User: What chemical problem does this site pose for a binder?

Expert: The target, an (S)-ureidoglycine aminohydrolase cupin domain-containing protein from Clonostachys, offers strands and loops where greasy side chains lie close to glutamates and other polar groups. A binder must cover the former without leaving the latter buried and unpaired. All structures and binding effects here are computed, not measured.

User: These are the sequences, with the nanobody numbered sequentially along its chain.

Target: MPIEYKQGGFANQSAELPQVAPNVRAFMKDSLSSRSKVPLTAGYFRLEKDKKQSIVYEFDEVKCFIEGECTISDEVGTKVTVHAGDIVLFNNGTTATFQCESDSSALAFYCVQRSRM

Starting nanobody: QVQLVESGGGLVQAGGSLRLSCAASGFTYKLFKMAWYRQAPGKEREWVAAIVLSNGFIRYADSVKGRFTISRDNAKNTVYLQMNSLKPEDTAVYYCNVIERLGFFAVDEYWGQGTQVTVSA

This is the structural model for those sequences.
Amino acid sequence: MPIEYKQGGFANQSAELPQVAPNVRAFMKDSLSSRSKVPLTAGYFRLEKDKKQSIVYEFDEVKCFIEGECTISDEVGTKVTVHAGDIVLFNNGTTATFQCESDSSALAFYCVQRSRM
Amino acid sequence: QVQLVESGGGLVQAGGSLRLSCAASGFTYKLFKMAWYRQAPGKEREWVAAIVLSNGFIRYADSVKGRFTISRDNAKNTVYLQMNSLKPEDTAVYYCNVIERLGFFAVDEYWGQGTQVTVSA
């Protein structure tokens, strides 16, 4: 198919995102993936208020935040607070630390340079 | 318990070279990334170079690109920092840093005790 379509958007999918680990209030699911040798994989990520969480990135990833706010820092001292509409690029090799600042969850669309999990 | 053994520091004249090494042992899970940081007197610790062990991706701080090379010995969980064309501003305590991946959102971070590098004019 030249175009592949996933109906439902973030509004229908955000509550159904599986938890990434039992003791972590983070939720995500891959929704679409291209079929090239170096594929793009897109999905949604939700982070609830919790302790700081660190993620290591083996692939380039972009997140666009849709709702809420989140503080993100990296291993070289960069620190940003992101809000709805903001975009963050996580370069391959990044160690990023996330902290959700509000009682409401932060929700993001992501696109990552890896195969679907 | 994870142990980091750093070596290779010392005194060298400007323009000279040194090779640092960091050997990791005692980890329970897979190591994700090994990195070098440095701290000069009166300054904050700064990142220098890193290698992602799962895929071999390497990054350098702009201040050391072209002069420093990070490499690894796959068999020993050891990384090296070859430092060429050393300058007095490279004088610092150099620290090995290791990220162990325990799970999807679970990582541990370990630091070596540091090794002194002194570059005289």

Each variant is compared with the incumbent, the best design so far. What happens with leucine in place of Phe32 and aspartate in place of Val52?

Expert: In the binder, Phe32 of CDR1 rests on target Val56, Tyr57 and Glu58, and Val52 of CDR2 on target Gly93. The pair is predicted to be severely damaging. No reliable pose emerges, so burial of the new charge is only a possible explanation.

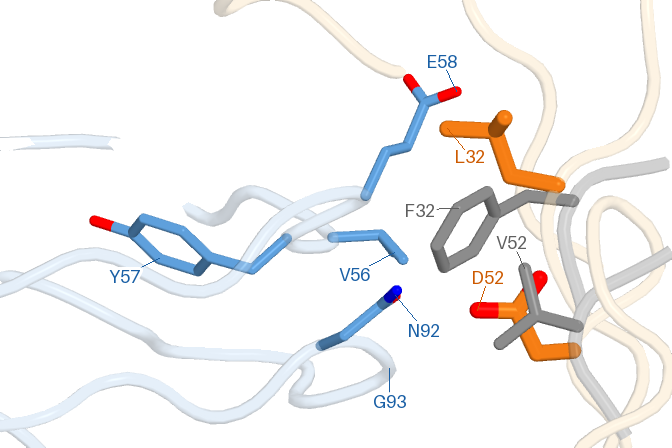
Leucine in place of Phe32 and aspartate in place of Val52 near target Val56 and Gly93, with old side chains gray, new ones orange and target residues blue. Each close-up shows one of several predicted models, with close polar atoms joined by dashes; a bond that most other predictions lack is treated as absent in the text.

User: What about tyrosine in place of Phe32, with arginine in place of Asn55?

Expert: Phe32 covers the same stretch, while Asn55 in CDR2 grazes target Glu58 and Asn92. This variant is expected to be a much weaker binder. Its placement is too uncertain to reveal why.

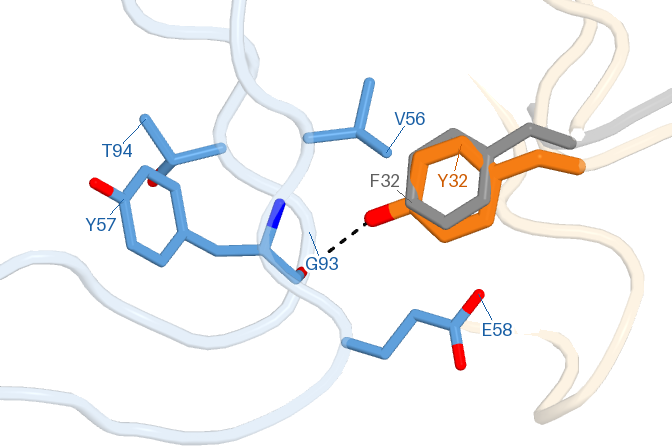
Tyrosine in place of Phe32, with target Val56, Tyr57 and Glu58.

User: And tyrosine in place of Phe32, with glutamine in place of Val52?

Expert: The old residues touch target Val56 through Glu58 and Gly93, respectively. The prediction is a weaker binder. Tyrosine hydrogen-bonds to the backbone of target Tyr57 and Gly93, and glutamine to Asn92 and the Gly93 backbone. These bonds may not repay the cost of stripping water from polar groups.

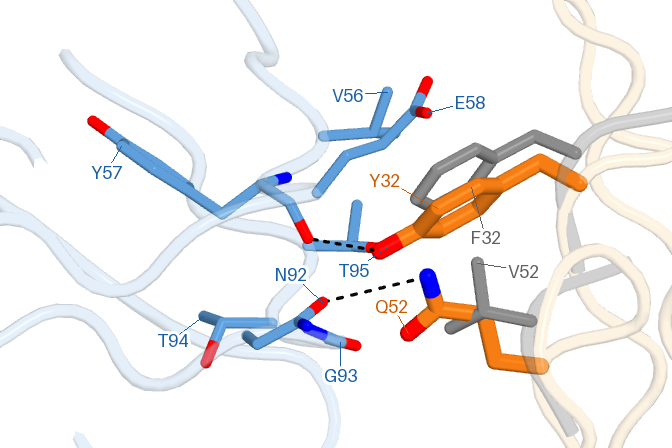
Tyrosine in place of Phe32 and glutamine in place of Val52, with target Tyr57, Asn92 and Gly93.

User: In CDR3, how does leucine in place of Phe104 fare with isoleucine in place of Val107?

Expert: Phe104 lies on target Val20, Met28 and Met117, and Val107 on target Ser54 and Val56. Together the changes are predicted to be advantageous, and this becomes the incumbent. Both new residues keep the same partners, so the contacts leave the gain unexplained, though a closer fit is plausible.

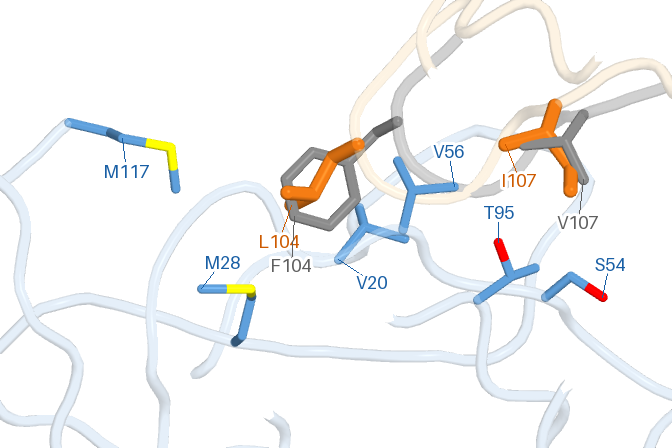
Leucine in place of Phe104 and isoleucine in place of Val107, with target Val20, Met28, Ser54, Val56 and Met117.

User: What about threonine in place of Lys30 and alanine in place of Ile107?

Expert: Lys30 in CDR1 has no lasting partner, whereas Ile107 meets target Ser54 and Val56. A weaker binder is expected. Threonine also finds no partner, and alanine hardly reaches the strand, making lost packing the likelier cause.

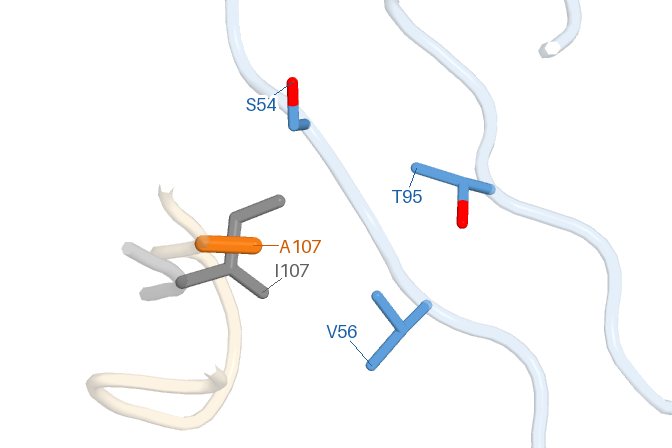
Alanine in place of Ile107, with target Ser54 and Val56.

User: How about tryptophan in place of Phe32 and isoleucine in place of Phe105?

Expert: Phe32 spans target Val56 through Glu58 plus Gly93. Phe105 in CDR3 nestles among target Val20, Val24, Ala26, Met28, Phe45 and Ile55. The pair is predicted to be tolerated, without displacing the incumbent. Isoleucine reaches only target Val20 and Ala21, while tryptophan lies on Ile55 and Val56 and hydrogen-bonds to Glu58. Gains at one position may offset losses at the other.

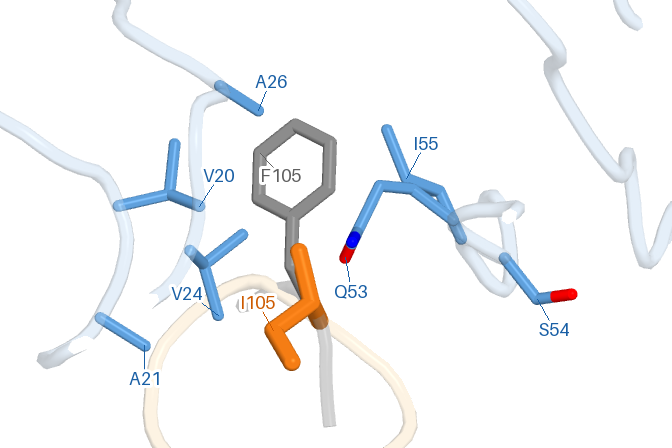
Isoleucine in place of Phe105, with target Val20, Ala21, Val24 and Ile55.

User: What comes of glutamate in place of Lys33 and phenylalanine in place of Val52?

Expert: Lys33 in CDR1 forms a salt bridge with target Glu75 and hydrogen-bonds to Thr95 and the Gly93 backbone. Val52 also touches that glycine. The changes are predicted to be heavily damaging. There is no trustworthy pose, but repulsion from target Glu75 and crowding by the ring are both plausible.

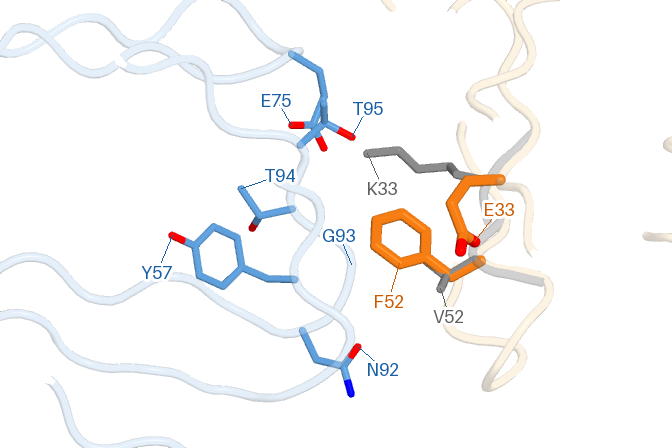
Glutamate in place of Lys33 and phenylalanine in place of Val52, laid onto the incumbent's pose near target Glu75, Gly93 and Thr95.

User: And arginine in place of Lys30, with alanine in place of Phe32?

Expert: Lys30 lacks a steady contact, and Phe32 covers target Val56 through Glu58 and Gly93. This variant is expected to be a stronger binder and becomes the incumbent. Arginine forms a salt bridge with target Glu58, and both alanine and binder Ile99 touch target Val56. Removing the ring may give arginine access to the acid, though neither change is tested alone.

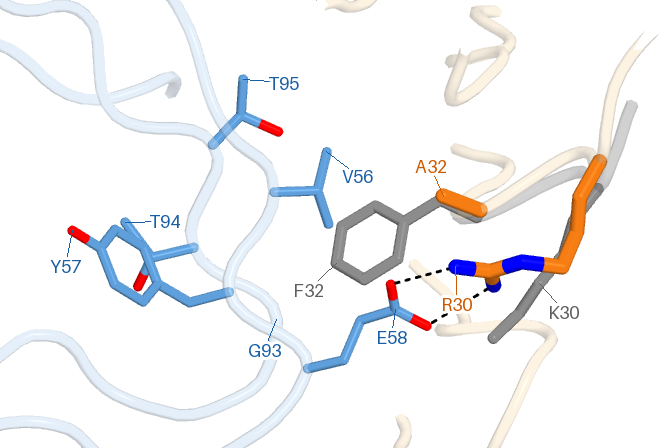
Arginine in place of Lys30 and alanine in place of Phe32, with target Val56 and Glu58.

User: What about tyrosine in place of Phe105 and phenylalanine in place of Ile107?

Expert: Phe105 now contacts target Val20, Met28, Phe45 and Ile55, and Ile107 contacts target Ser54. The combination is predicted to be damaging. Tyrosine keeps the same neighbors, while the new phenylalanine shifts onto target Ile55 and Val56. The hydroxyl may suit its greasy surroundings poorly, or the added ring may fit awkwardly.

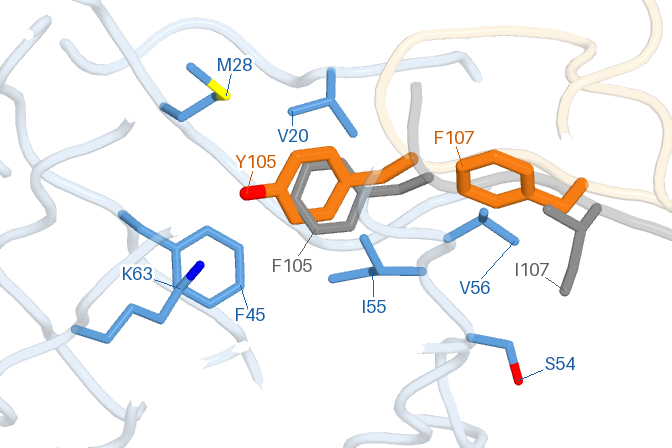
Tyrosine in place of Phe105 and phenylalanine in place of Ile107, with target Met28, Phe45, Ile55 and Val56.

User: Suppose the binder has tyrosine in place of Ser54 and alanine in place of Phe105?

Expert: Binder Ser54, in CDR2, hydrogen-bonds to target Glu58, and Phe105 occupies the hydrophobic patch. A far weaker binder is expected. Tyrosine leans on target Glu58 and Phe59 without that bond, alanine only brushes Ala21, Gln53 and Ser54, and binder Leu104 loses target Val20. Both the vacated patch and the missing bond probably hurt.

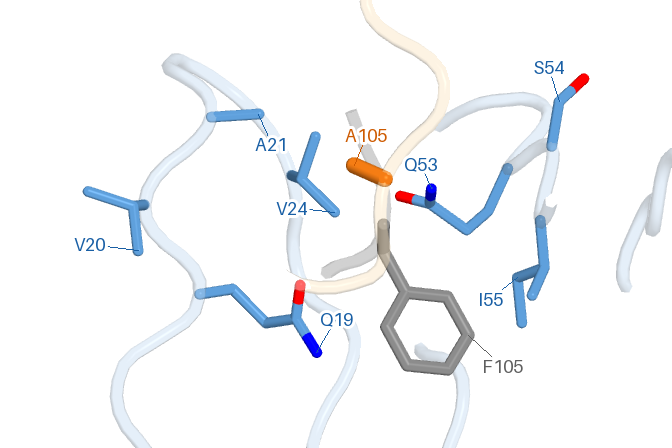
Alanine in place of Phe105, with target Val20, Ala21, Gln53 and Ser54.

User: What about arginine in place of Ala32 and threonine in place of Ile107?

Expert: Ala32 touches target Val56, and Ile107 target Ser54. These changes are predicted to be very damaging. The new arginine pairs with target Glu58, but binder Arg30 loses its own bridge there, and threonine scarcely meets the target. The likely result is one salt bridge traded for another, with less packing.

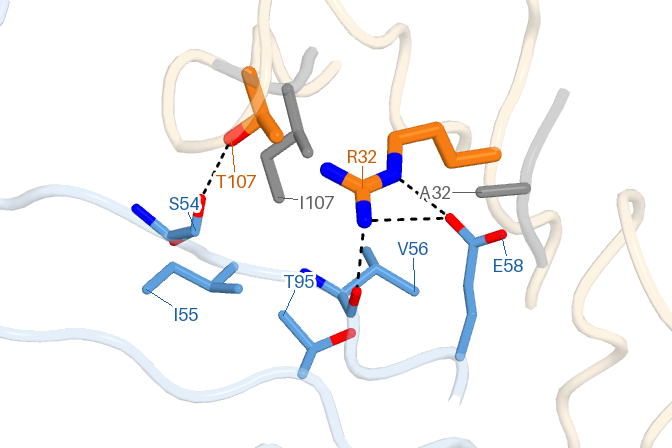
Arginine in place of Ala32 and threonine in place of Ile107, with target Ser54, Val56 and Glu58.

User: And leucine in place of Arg30, with asparagine in place of Leu104?

Expert: Arg30 pairs with target Glu58, while Leu104 covers target Val20, Met28 and Met117. The variant is expected to be a much weaker binder. Leucine at 30 finds no stable partner, and asparagine leaves the patch, making a backbone hydrogen bond with target Val56. That seems poor compensation for a salt bridge and hydrophobic cover.

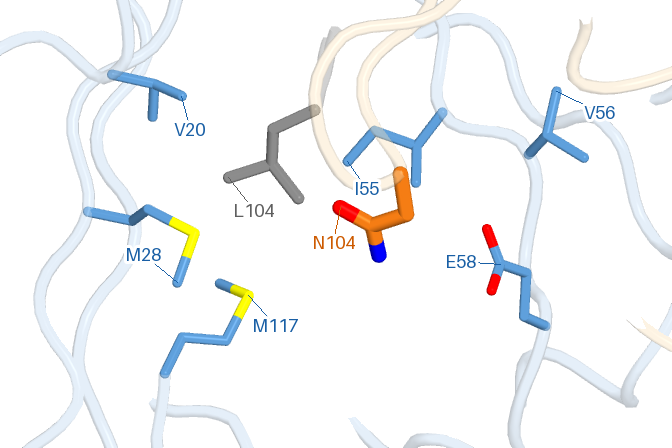
Asparagine in place of Leu104, with target Val20, Met28, Val56 and Met117.

User: How does aspartate in place of Asn55 do with valine in place of Ile107?

Expert: Asn55 hydrogen-bonds to target Asn92 and the Glu58 backbone, and Ile107 rests on target Ser54. Both together are predicted to be tolerated, and the incumbent stays. Aspartate keeps only the Asn92 bond, and valine packs against target Val56. Similar shapes probably preserve most of the fit.

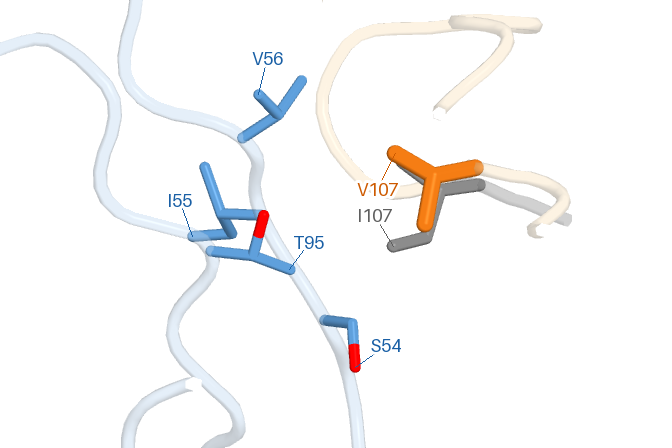
Valine in place of Ile107, with target Ser54 and Val56.

User: What about valine in place of Phe57 and isoleucine in place of Leu104?

Expert: Phe57 in CDR2 lies on target Asn92, and Leu104 on target Val20 and the two methionines. The expectation is a weaker binder. Valine still touches Asn92, but isoleucine misses Val20, and binder Arg30 loses its salt bridge. Smaller or differently branched side chains may shift how the nanobody sits.

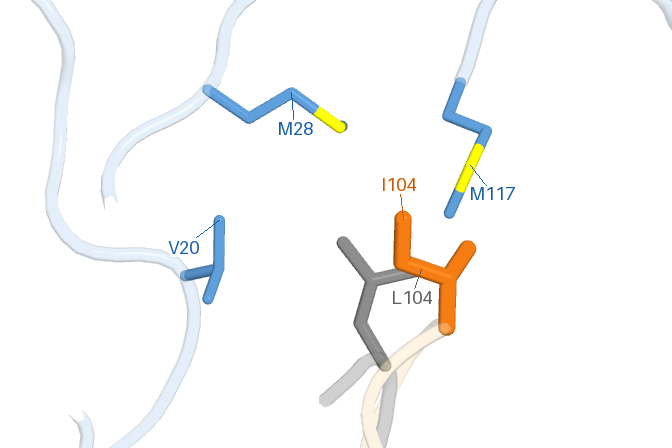
Isoleucine in place of Leu104, with target Val20, Met28 and Met117.

User: And arginine in place of Leu104, with aspartate in place of Ala106?

Expert: Leu104 covers those same three residues, and Ala106 in CDR3 skims target Ser54. The pair is predicted to be advantageous, giving a new incumbent. Arginine retains all three partners, presumably through its hydrocarbon stem, and aspartate makes little contact. Binder Phe105 gains target Gln53 and Phe98, so the loop may settle better, though the credit cannot be divided.

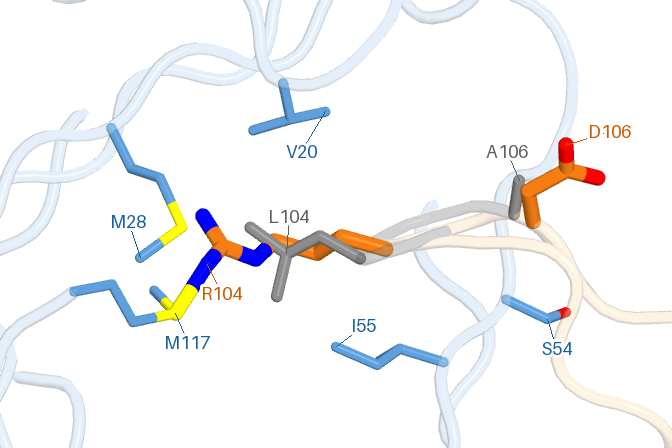
Arginine in place of Leu104 and aspartate in place of Ala106, with target Val20, Met28, Ser54 and Met117.

User: What happens with leucine in place of Lys33 and leucine in place of Arg104?

Expert: Lys33 bonds to target Glu75, Gly93 and Thr95, while Arg104 lies across target Val20, Met28 and Met117. This variant is expected to be a weaker binder. Leucine at 33 merely packs on target Val56 and Gly93, leucine at 104 misses Val20, and binder Phe105 loses target Gln53 and Phe98. Either change could contribute.

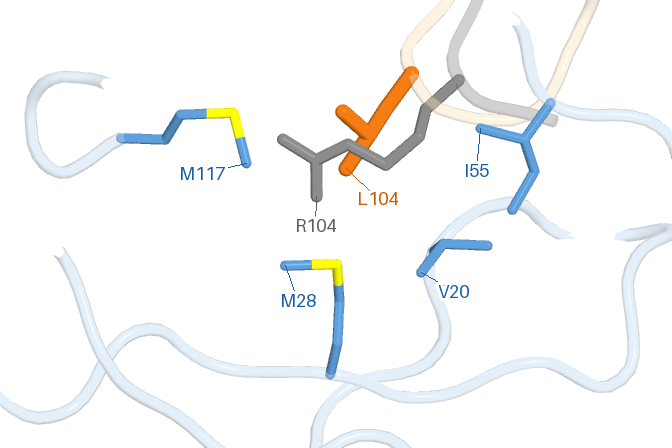
Leucine in place of Arg104, with target Val20, Met28 and Met117.

User: And leucine in place of Lys33, with valine in place of Phe57?

Expert: Lys33 holds its polar network, and Phe57 meets target Asn92. The changes are predicted to be damaging. Valine keeps that contact, while leucine again exchanges a salt bridge and hydrogen bonds for packing on target Val56 and Gly93. Every variant lacking the lysine fares worse, which suggests it matters, although each has a second change.

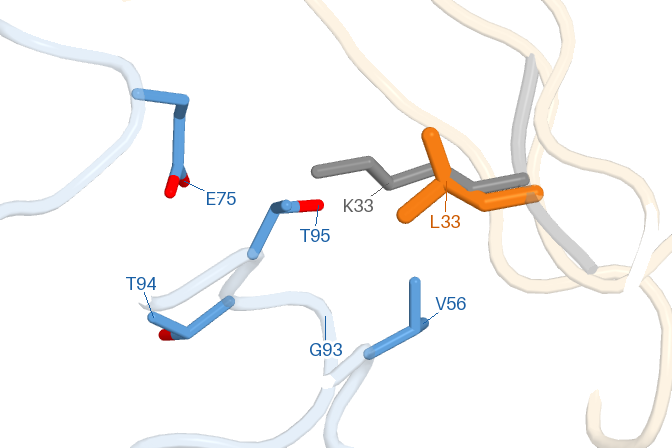
Leucine in place of Lys33, with target Val56, Glu75, Gly93 and Thr95.

User: Which design comes out best overall?

Expert: The one carrying Arg30, Ala32, Arg104, Asp106 and Ile107. It is expected to be a much stronger binder than the start, with moderate confidence in its modelled interface.

Final nanobody: QVQLVESGGGLVQAGGSLRLSCAASGFTYRLAKMAWYRQAPGKEREWVAAIVLSNGFIRYADSVKGRFTISRDNAKNTVYLQMNSLKPEDTAVYYCNVIERLGRFDIDEYWGQGTQVTVSA

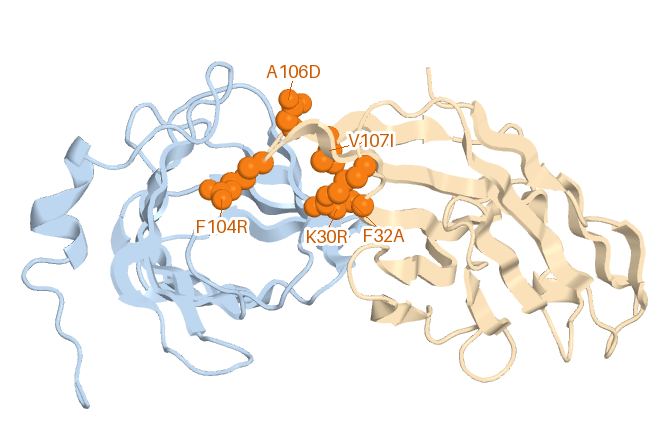
The final complex, with the target pale blue, the binder pale orange and side chains that differ from the start as orange spheres.

User: So what does this target want from a binder?

Expert: Because changes come in pairs, each preference is an inference. The predictions favor positive partners for two target acids: binder Lys33 for Glu75, and Arg30 for Glu58, with a small residue at 32. In CDR2 they favor keeping Val52 compact, Ser54 and Asn55 available for hydrogen bonds, and Phe57 against target Asn92.

In CDR3 they favor phenylalanine at 105 among target Val20, Phe45 and Ile55, and arginine or leucine at 104 across target Val20, Met28 and Met117. Aspartate at 106 accompanies that arginine, and isoleucine or valine suits 107.

They argue against losing Lys33, adding charge or bulk at 52, putting a second arginine at 32, or leaving the hydrophobic surfaces to small or short polar side chains at 104, 105 and 107.